# Shaping a minibinder against a DUF2147 domain-containing protein

The target is a DUF2147 domain-containing protein from Rhodomicrobium.

Target sequence: MKVFHLAAVAGLLIAGPAFAQPKSAAPKPAPAAPAAPAVPSVLGEWLVEDGTAQVRVVSCADGVWGIISWTKGEPGVDSKNPDPAKQTRSVLGMPILLGMKPSADKPGRFDGEVYNAEEGDNYISHISLSSPDVLRIEGCVLGGWICGGQDWTRVNTPPQKGALTDQAVCSELPR

Starting binder sequence: MYSEEERELHRELREAFKKKSFREVYEEFKKKLEEKDPRKFRLFLRAYPREFRREFWRRMLRRR

Modelled complex:
């Protein structure tokens, strides 16, 4: 006779437990751990030194990228880009820090390239924090021999288009 | 505290950057000076980075 009981009782509806089980995921999450982030990071929103643009720095699977997230005035277009398909794109949303990787030699520094839209060309680049709220960026010529730098200041508010996660930015990046 | 020669070099670099890329300007001055006028080439090696820094970030985002 257990047919009835088993079928009904089998808590079978584990469904009940199933409800709880969705919860079982909850106890785990603490780990967002990448988060040993008590340490300030190069990621986030940055105001360029003269205040005319902001750059959003995100971590993607293929490196750290920076996009123009805001401009003070009309953003203009990337007309000098060597790829004709990119020559009409707005400067807004355009990547300028390209696939930066952790430096082998210097903890906290990232190395890659910066895009100069005035020339349509890439330059060797380094970024690092000079303080929790100041990003040092360098652009270099000649294999990194001659460099010039600038300080960018952290912005604590997200871009107005808000809501895009870093992952969404990474998936939409025009590489 | 730049000498007159050094001030002229800075001005020449600024004018060159208006016409050519940073890489092209470096290679042209190197070709003209490195063997022919080593002393001026050393002044150029001091001047070029300063003018590069001044100009690179000024126009990196193409203002209109």
């Amino acid at each position: 006779m257990k047919v009835f009981h088993l079928a009904a009782v089998a808590g079978l509806l584990i469904a009940g437990p199933a409800f709880a089980q969705p919860k079982s995921a909850a106890p785990k999450p603490a780990p967002a751990a990448p988060a040993a982030p008590a340490v300030p990071s190069v990621l986030g929103e940055w105001l360029v030194e003269d205040g005319t643009a902001q750059v959003r720095v995100v971590s993607c699977a293929d490196g750290v990228w920076g996009i123009i997230s805001w401009t003070k005035g009309e953003p203009g277009v990337d007309s000098k880009n060597p790829d004709p398909a990119k020559q009409t794109r707005s400067v807004l949303g355009m990547p300028i820090l390209l696939g930066m990787k952790p430096s082998a030699d210097k903890p906290g520094r990232f190395d890659g390239e910066v895009y100069n839209a005035e020339e349509g060309d890439n330059y060797i680049s380094h970024i690092s924090l000079s303080s929790p709220d100041v990003l040092r960026i360098e652009g270099c010529v000649l294999g990194g021999w001659i460099c010039g730098g600038q300080d960018w200041t952290r912005v604590n508010t997200p871009p107005q288009k808000g809501a895009l996660t870093d992952q969404a930015v990474c998936s939409e990046l025009p590489r | 505290m730049y000498s007159e020669e050094e001030r002229e070099l800075h001005r020449e670099l600024r004018e060159a950057f208006k016409k050519k890329s940073f890489r092209e300007v470096y290679e042209e001055f190197k070709k003209k000076l490195e063997e022919k006028d080593p002393r001026k080439f050393r002044l150029f090696l001091r001047a070029y980075p300063r003018e590069f820094r001044r100009e690179f970030w000024r126009r990196m985002l193409r203002r209109r």

All structures and changes in binding described here are computed predictions, not laboratory measurements.

## Helix 3 and the target's strands

With F52M, the predicted association of the binder with the target deteriorates. In the binder's third helix, Phe52 spreads its ring across target Gly139, Cys140, Val141, Cys147 and Gly148. Methionine reaches target Val141, Ile146 and Cys147 but leaves the glycines, and polar contacts from binder Phe22 and Arg23 also disappear. Glycines leave a strand's backbone exposed, so a flat ring probably covers this surface better than a flexible chain. The starting design remains the parent sequence, the one on which new variants are built.

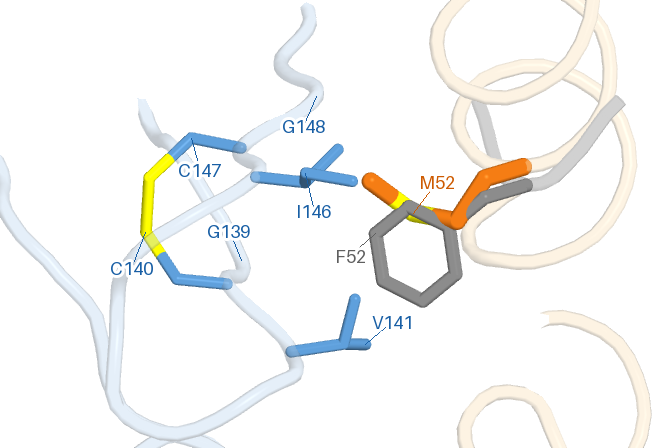
F52M beside target Gly139 to Val141 and Ile146 to Gly148, with the old side chain gray, the new one orange and target residues blue. Here and below, any dashes link polar atoms that lie close in one sampled model; some don't hold up in repeat predictions, and the text doesn't count them.

For the P49A variant, the predicted affinity improves. Proline and alanine both touch target Ile146 from helix 3, so the local contact does not explain the gain. Further along, binder Leu61 meets target Val48, while binder Arg62 moves away from the like charge of target Lys80, although contacts with target Ala117 are lost. Alanine suits a helix better than proline and may let this one settle differently. P49A enters the parent sequence.

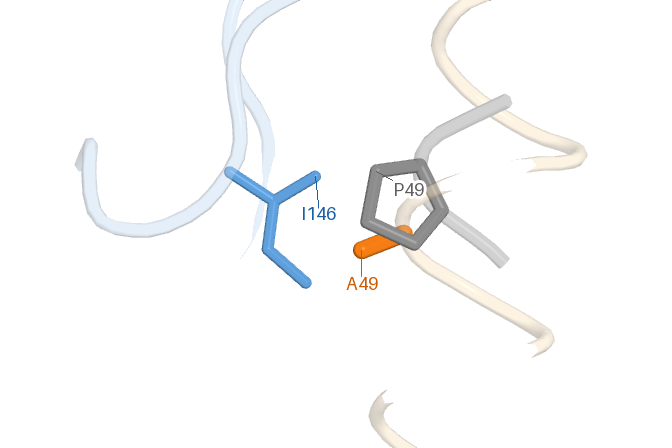
P49A next to target Ile146.

## Around the target's Val114 to Tyr123 segment and beyond

Bearing R23E, the binder is predicted to bind much less strongly. Arg23, in helix 2, forms a salt bridge with target Asp121, hydrogen bonds to the backbone of Asn122 and rests against Tyr123. Glutamate gives up all of this and touches target Leu142 instead, while binder Ser21 and Phe22 lose contacts with target Glu119. A negative charge is probably repelled by this acidic stretch, and the swap is dropped.

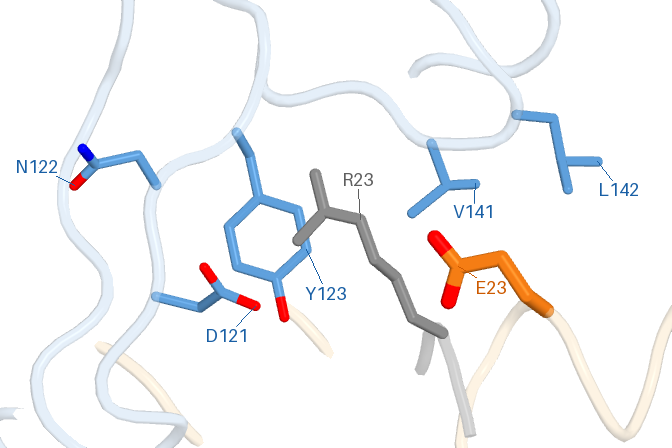
R23E with target Asp121, Asn122, Tyr123, Val141 and Leu142.

Taken alone, L61R is expected to bind less tightly than the parent sequence. Leu61, near the end of helix 3, makes a nonpolar contact with target Val48, whereas arginine finds no lasting partner. The likely cost is a hydrophobic contact lost with nothing in return, and leucine stays.

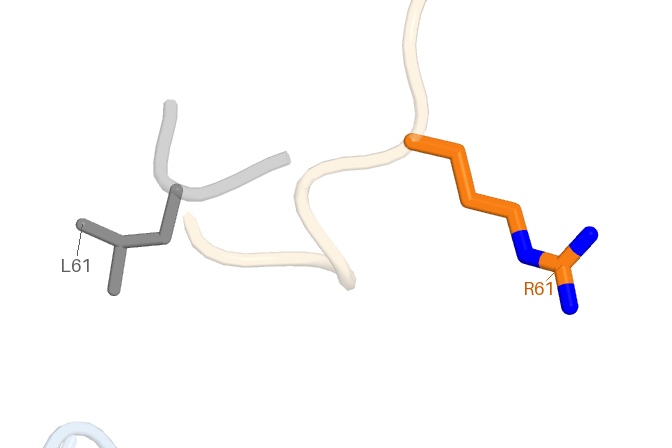
L61R, with the old binder laid onto the new pose and no target residue near enough to draw.

In the M60I variant, the modelled interaction is roughly preserved. Met60 in helix 3 lies against target Val114 and Asn116. Isoleucine keeps both, adds target Tyr115 and forms a backbone hydrogen bond with target Ala117. Extra contacts do not necessarily make a better design, and the parent sequence keeps methionine.

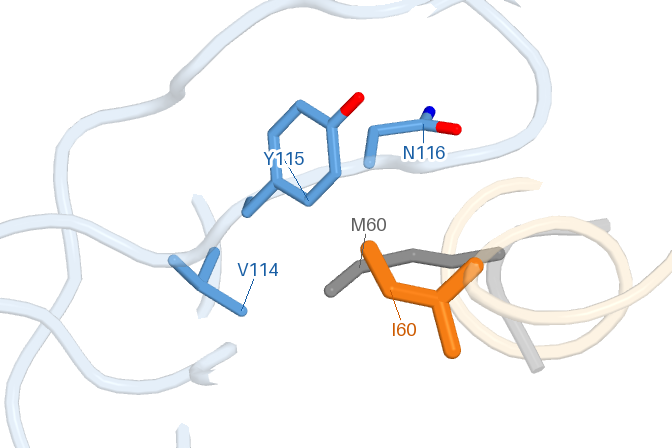
M60I beside target Val114, Tyr115 and Asn116.

## The binder surface facing target Asn116 and Val141

With F52Y, the predicted association deteriorates sharply. Tyrosine retains the ring's contacts with target Gly139, Cys140, Val141, Ile146 and Cys147, and even adds hydrogen bonds to the backbone of Gly139 and Cys140. The contacts alone do not explain the loss. One possibility is that the new bonds fail to repay the cost of stripping water from the hydroxyl and fitting it in. Phe52 is retained.

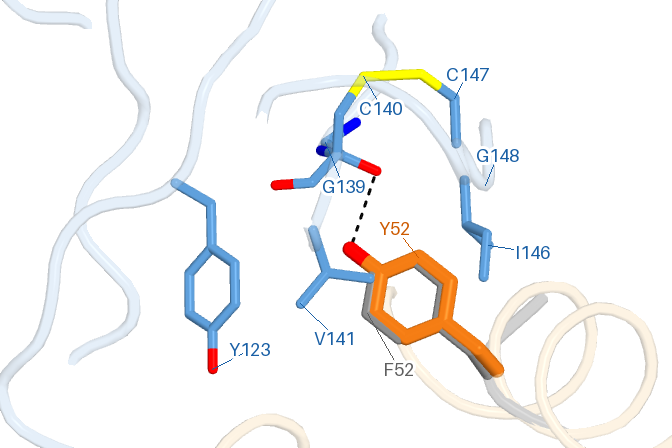
F52Y among target Tyr123, Gly139 to Val141 and Ile146 to Gly148.

For the F22I variant, the computed affinity declines. Phe22, in helix 2, leans on target Tyr123 and hydrogen bonds through its backbone to target Glu119. Isoleucine keeps that bond but lies against Glu119 in place of Tyr123. New contacts elsewhere, including those of binder Phe56 with target Asn116, do not compensate. The pairing of aromatic rings may matter here, and the swap is discarded.

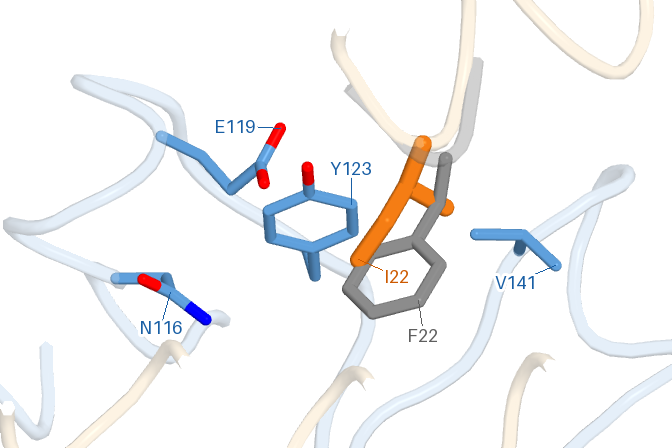
F22I with target Asn116, Glu119, Tyr123 and Val141.

Bearing M60V, the binder is predicted to bind more strongly. Valine keeps methionine's contact with target Asn116 and gives up Val114, while binder Leu61 now reaches target Trp152 and binder Arg63 reaches target Thr71. Since the similarly branched isoleucine makes little difference, valine's smaller size may be what helps, by letting the end of the helix sit closer. M60V joins P49A in the parent sequence.

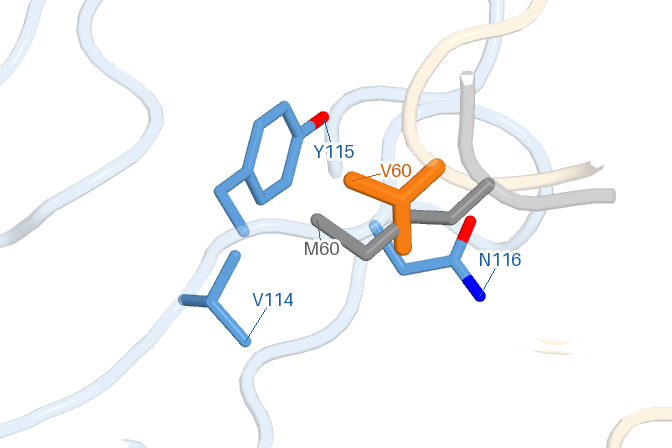
M60V beside target Val114, Tyr115 and Asn116.

## Helix 2 and the aromatic contacts

On its own, K31R is expected to bind about as tightly as the parent sequence. Neither lysine nor arginine makes a persistent contact with the target from this helix 2 position. A swap that conserves charge away from the interface has little to act on, and it is not carried forward.

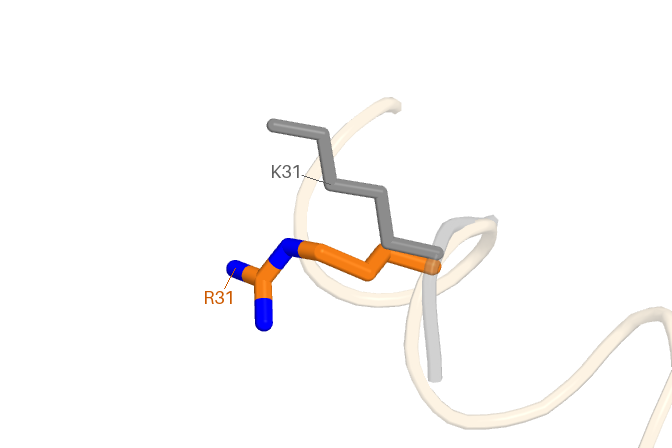
K31R, with no target residue close enough to be shown.

In the F22Y variant, the modelled interaction is greatly weakened. Tyrosine still meets target Tyr123 and also touches Val141, but the backbone hydrogen bond to target Glu119 is gone. Next door, binder Arg23 loses its salt bridge to target Asp121 and its hydrogen bond to Asn122. Making room for the hydroxyl may displace this end of helix 2, and a new salt bridge from binder Arg59 to target Glu119 does not make up for it. Phe22 stays.

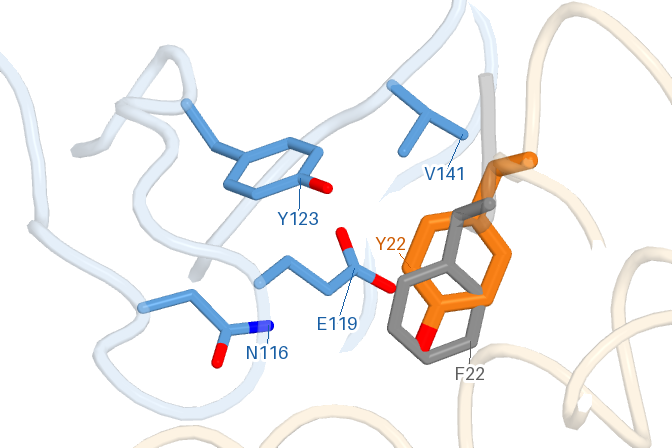
F22Y with target Asn116, Glu119, Tyr123 and Val141.

With F52M and R64Y together, the predicted association deteriorates severely. Met52 again leaves target Gly139 and Cys140 uncovered, and binder Arg23 loses its hold on target Asn122 and Tyr123. At the binder's tail, Arg64 only grazes target Gly76 and Val77, whereas tyrosine nestles among Ala53, Ile68, Thr71, Val91 and Met94. The earlier result makes F52M a likely contributor, but the effect of R64Y cannot be separated out. Neither is kept.

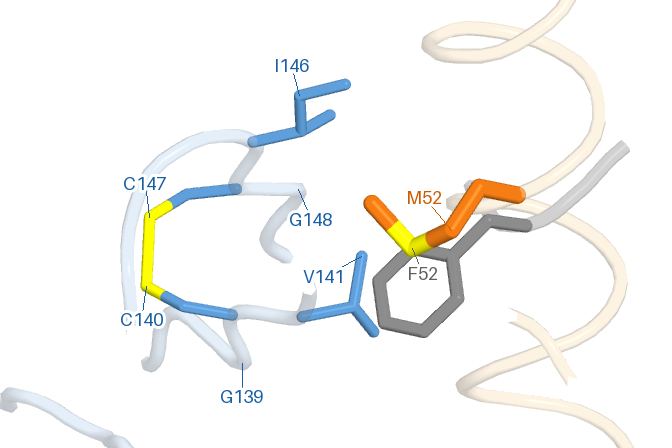
F52M against target Gly139 to Val141 and Ile146 to Gly148.

For the F22H variant, the computed affinity declines steeply. Histidine preserves the backbone bond to target Glu119 and the contact with Tyr123, and adds another hydrogen bond to Glu119. Binder Arg23, however, slips off target Tyr123, and binder Arg63 leaves Thr71. These modest changes do not fully explain so large a loss, though the swaps at position 22 together suggest a need for a ring without polar groups. The parent sequence is unchanged.

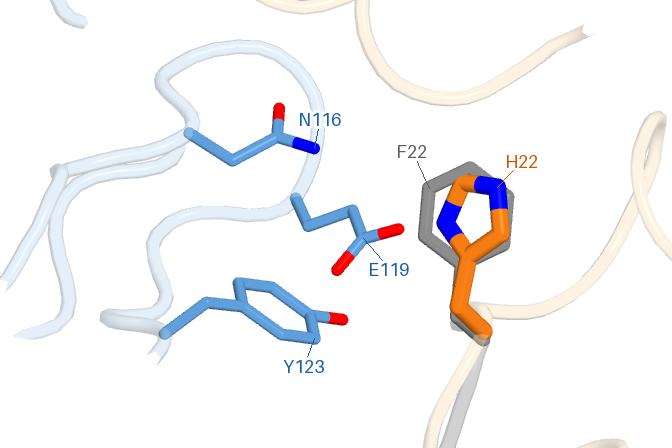
F22H near target Asn116, Glu119 and Tyr123.

Bearing F52W, the binder is predicted to bind far less strongly. Tryptophan touches the same target residues as phenylalanine, but helix 2 loses ground: binder Ser21 parts from target Glu119, and binder Arg23 from target Asn122 and Tyr123. The larger ring may shift the binder enough to disturb the neighboring patch. The swap is rejected.

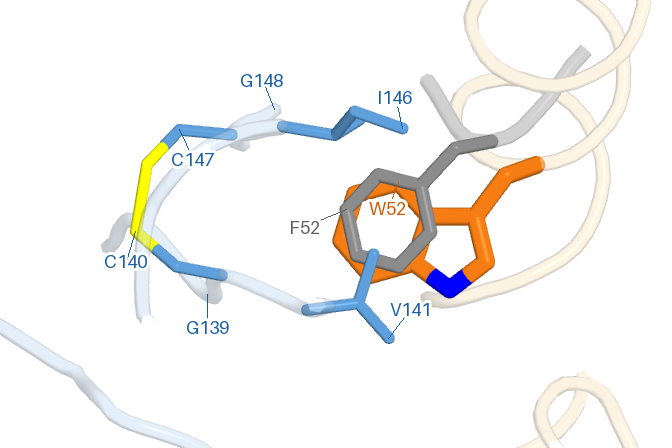
F52W over target Gly139 to Val141 and Ile146 to Gly148.

Taken together, R23G and R62G are expected to bind much less tightly than the parent sequence. Binder position 23 loses its links to target Asp121, Asn122 and Tyr123, position 62 loses its salt bridge to target Glu118, and Phe22 no longer hydrogen bonds to target Glu119. Both swaps remove positive charge facing an acidic surface, and glycine may also loosen helix 2. Their shares of the loss are unknown, and both arginines stay.

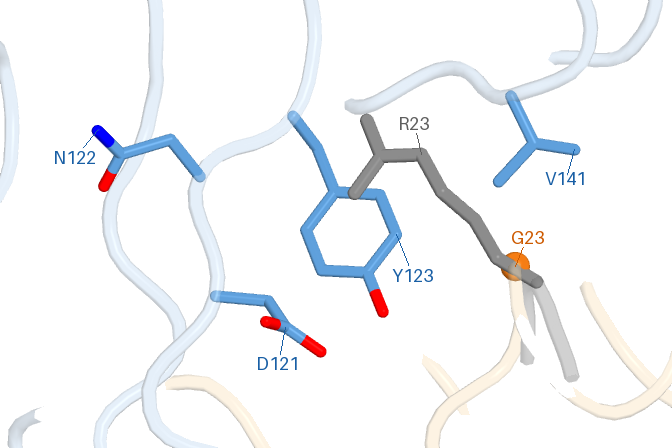
R23G with target Asp121, Asn122, Tyr123 and Val141.

## Helix 3 and the C-terminal tail

In the R53I variant, the modelled interaction is much weakened. Binder Arg53 hydrogen bonds to the backbone of target Cys147 and lies along Gly148, while isoleucine keeps only the Gly148 contact. The lost bond may be just part of the cause, since a short, branched, nonpolar side chain could suit this exposed backbone less well than a long, flexible, charged one. The swap is dropped.

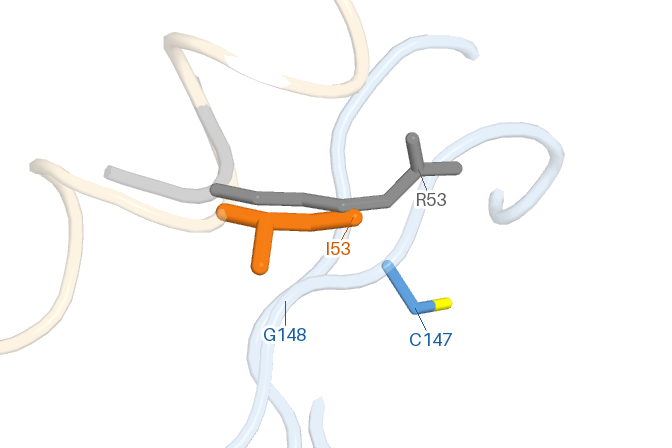
R53I beside target Cys147 and Gly148.

With F52W and R63L, the predicted association deteriorates. Trp52 again covers the same strand residues as phenylalanine, while binder Phe22 and Arg23 both lose target Tyr123. In the tail, Leu63 keeps arginine's contact with target Thr71 and its backbone bond to Gly76, and adds the nonpolar Ile68 and Val91. The loss is smaller than for F52W alone on the same parent sequence, which suggests that leucine recovers some ground. The pair is not kept.

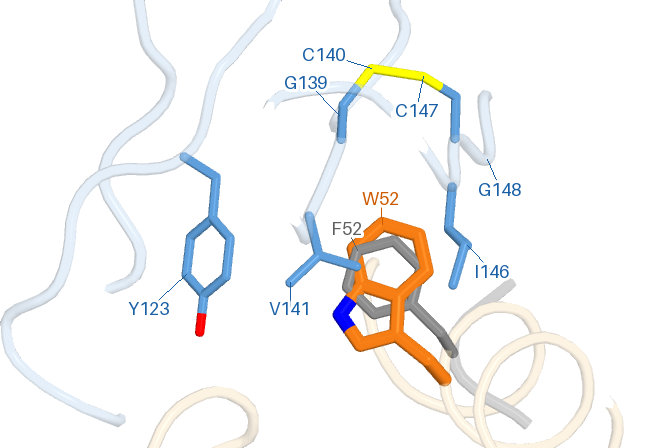
F52W among target Tyr123, Gly139 to Val141 and Ile146 to Gly148.

For the R59Y variant, the predicted affinity holds about steady. In this parent sequence, Arg59 of helix 3 rests against target Glu118 without forming a salt bridge, and tyrosine does the same. Its charge therefore appears dispensable here, but with no gain the arginine remains.

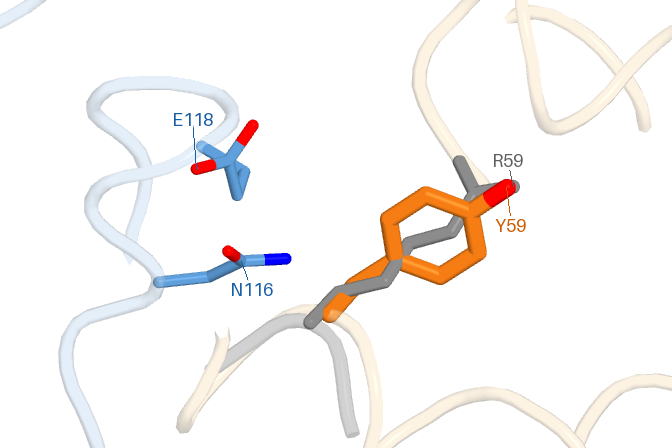
R59Y next to target Asn116 and Glu118.

Bearing R53K and R63P, the binder is predicted to bind more strongly. Lys53 lies along target Cys147 and Gly148 without arginine's hydrogen bond, so that bond is not essential in this setting. Pro63 leaves target Thr71 and Gly76 for Val91, Ala117 and Glu118. Binder Arg58 gains a salt bridge to target Glu118, although binder Glu55 also comes near that like charge. Proline may steady the tail in a new position while lysine preserves length and charge, but neither swap can be credited alone. Both enter the parent sequence.

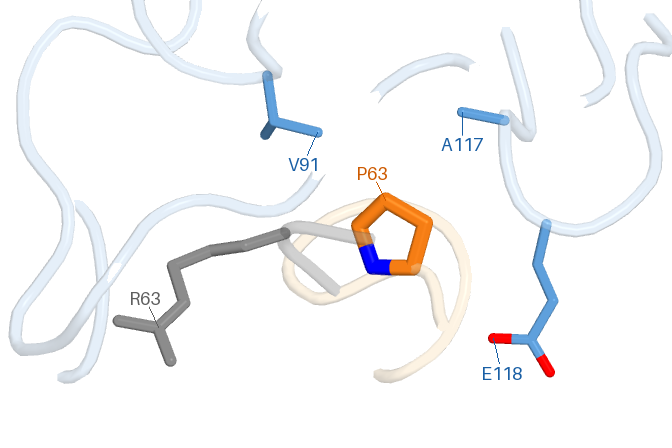
R63P with target Val91, Ala117 and Glu118, the old binder laid onto the new pose.

In the variant combining R23K and V60M, the modelled interaction is weakened. Lys23 reproduces arginine's contacts with target Asp121, Asn122 and Tyr123. Met60 gains backbone bonds to target Ala117 and Glu118 but lacks the contact that valine now makes with Ile96. Binder Leu61 also leaves target Trp152, and binder Arg58 loses its salt bridge. This fits the earlier preference for valine, though lysine may contribute too. Neither swap is adopted.

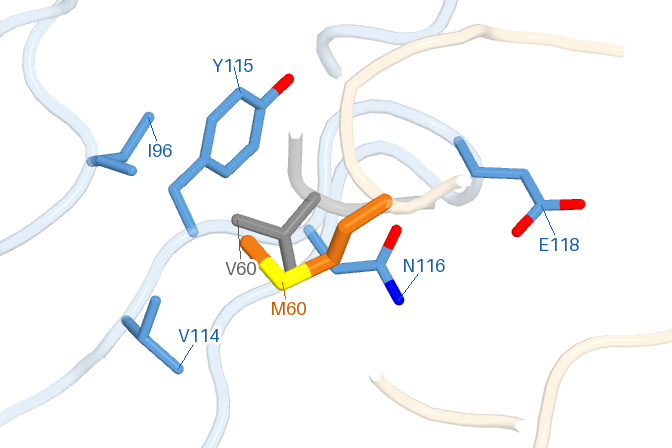
V60M among target Ile96, Val114, Tyr115, Asn116 and Glu118.

## The interface as a whole

The best design carries P49A, R53K, M60V and R63P. It is predicted to bind far better than the starting design, and its interface is modelled with confidence.

Final binder sequence: MYSEEERELHRELREAFKKKSFREVYEEFKKKLEEKDPRKFRLFLRAYAREFKREFWRRVLRPR

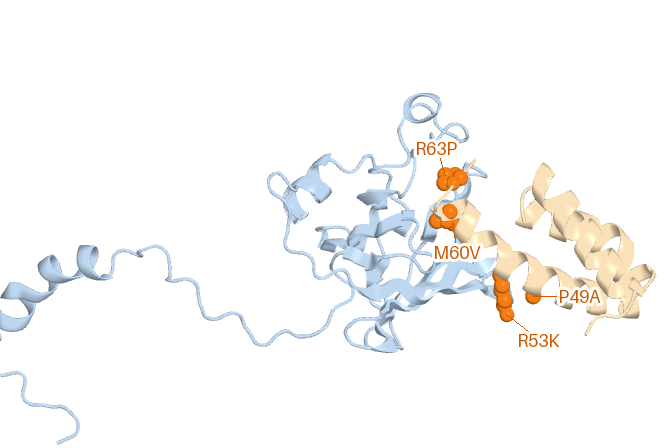
The final complex, with the target pale blue, the binder pale orange and the side chains that differ from the start as orange spheres.

The predictions favor a binder that lays aromatic side chains from helix 3 across the target's strands. Position 52 does best as phenylalanine over target Gly139 to Val141, Ile146 and Cys147. Binder Phe56 and Trp57 extend this surface toward target Val114, Tyr123, Ile137 and Trp152, although no swap tests them. From helix 2, the favored residues are phenylalanine at 22, against target Tyr123, and a positive side chain at 23, facing target Asp121, with arginine the best supported.

Around this core, the models prefer alanine at binder position 49, a compact valine at 60 and a hydrophobic residue such as leucine at 61. Position 53 appears to want a long, positive side chain, with lysine favored in combination with proline at 63. Positions 31 and 59 tolerate the swaps tried.

The changes to avoid, according to the predictions, are an acid at binder position 23, stripping the side chains from 23 and 62 together, isoleucine at 53 and arginine at 61. At positions 22 and 52, every larger, more polar or nonaromatic replacement tried fares worse than phenylalanine, even when it adds a hydrogen bond.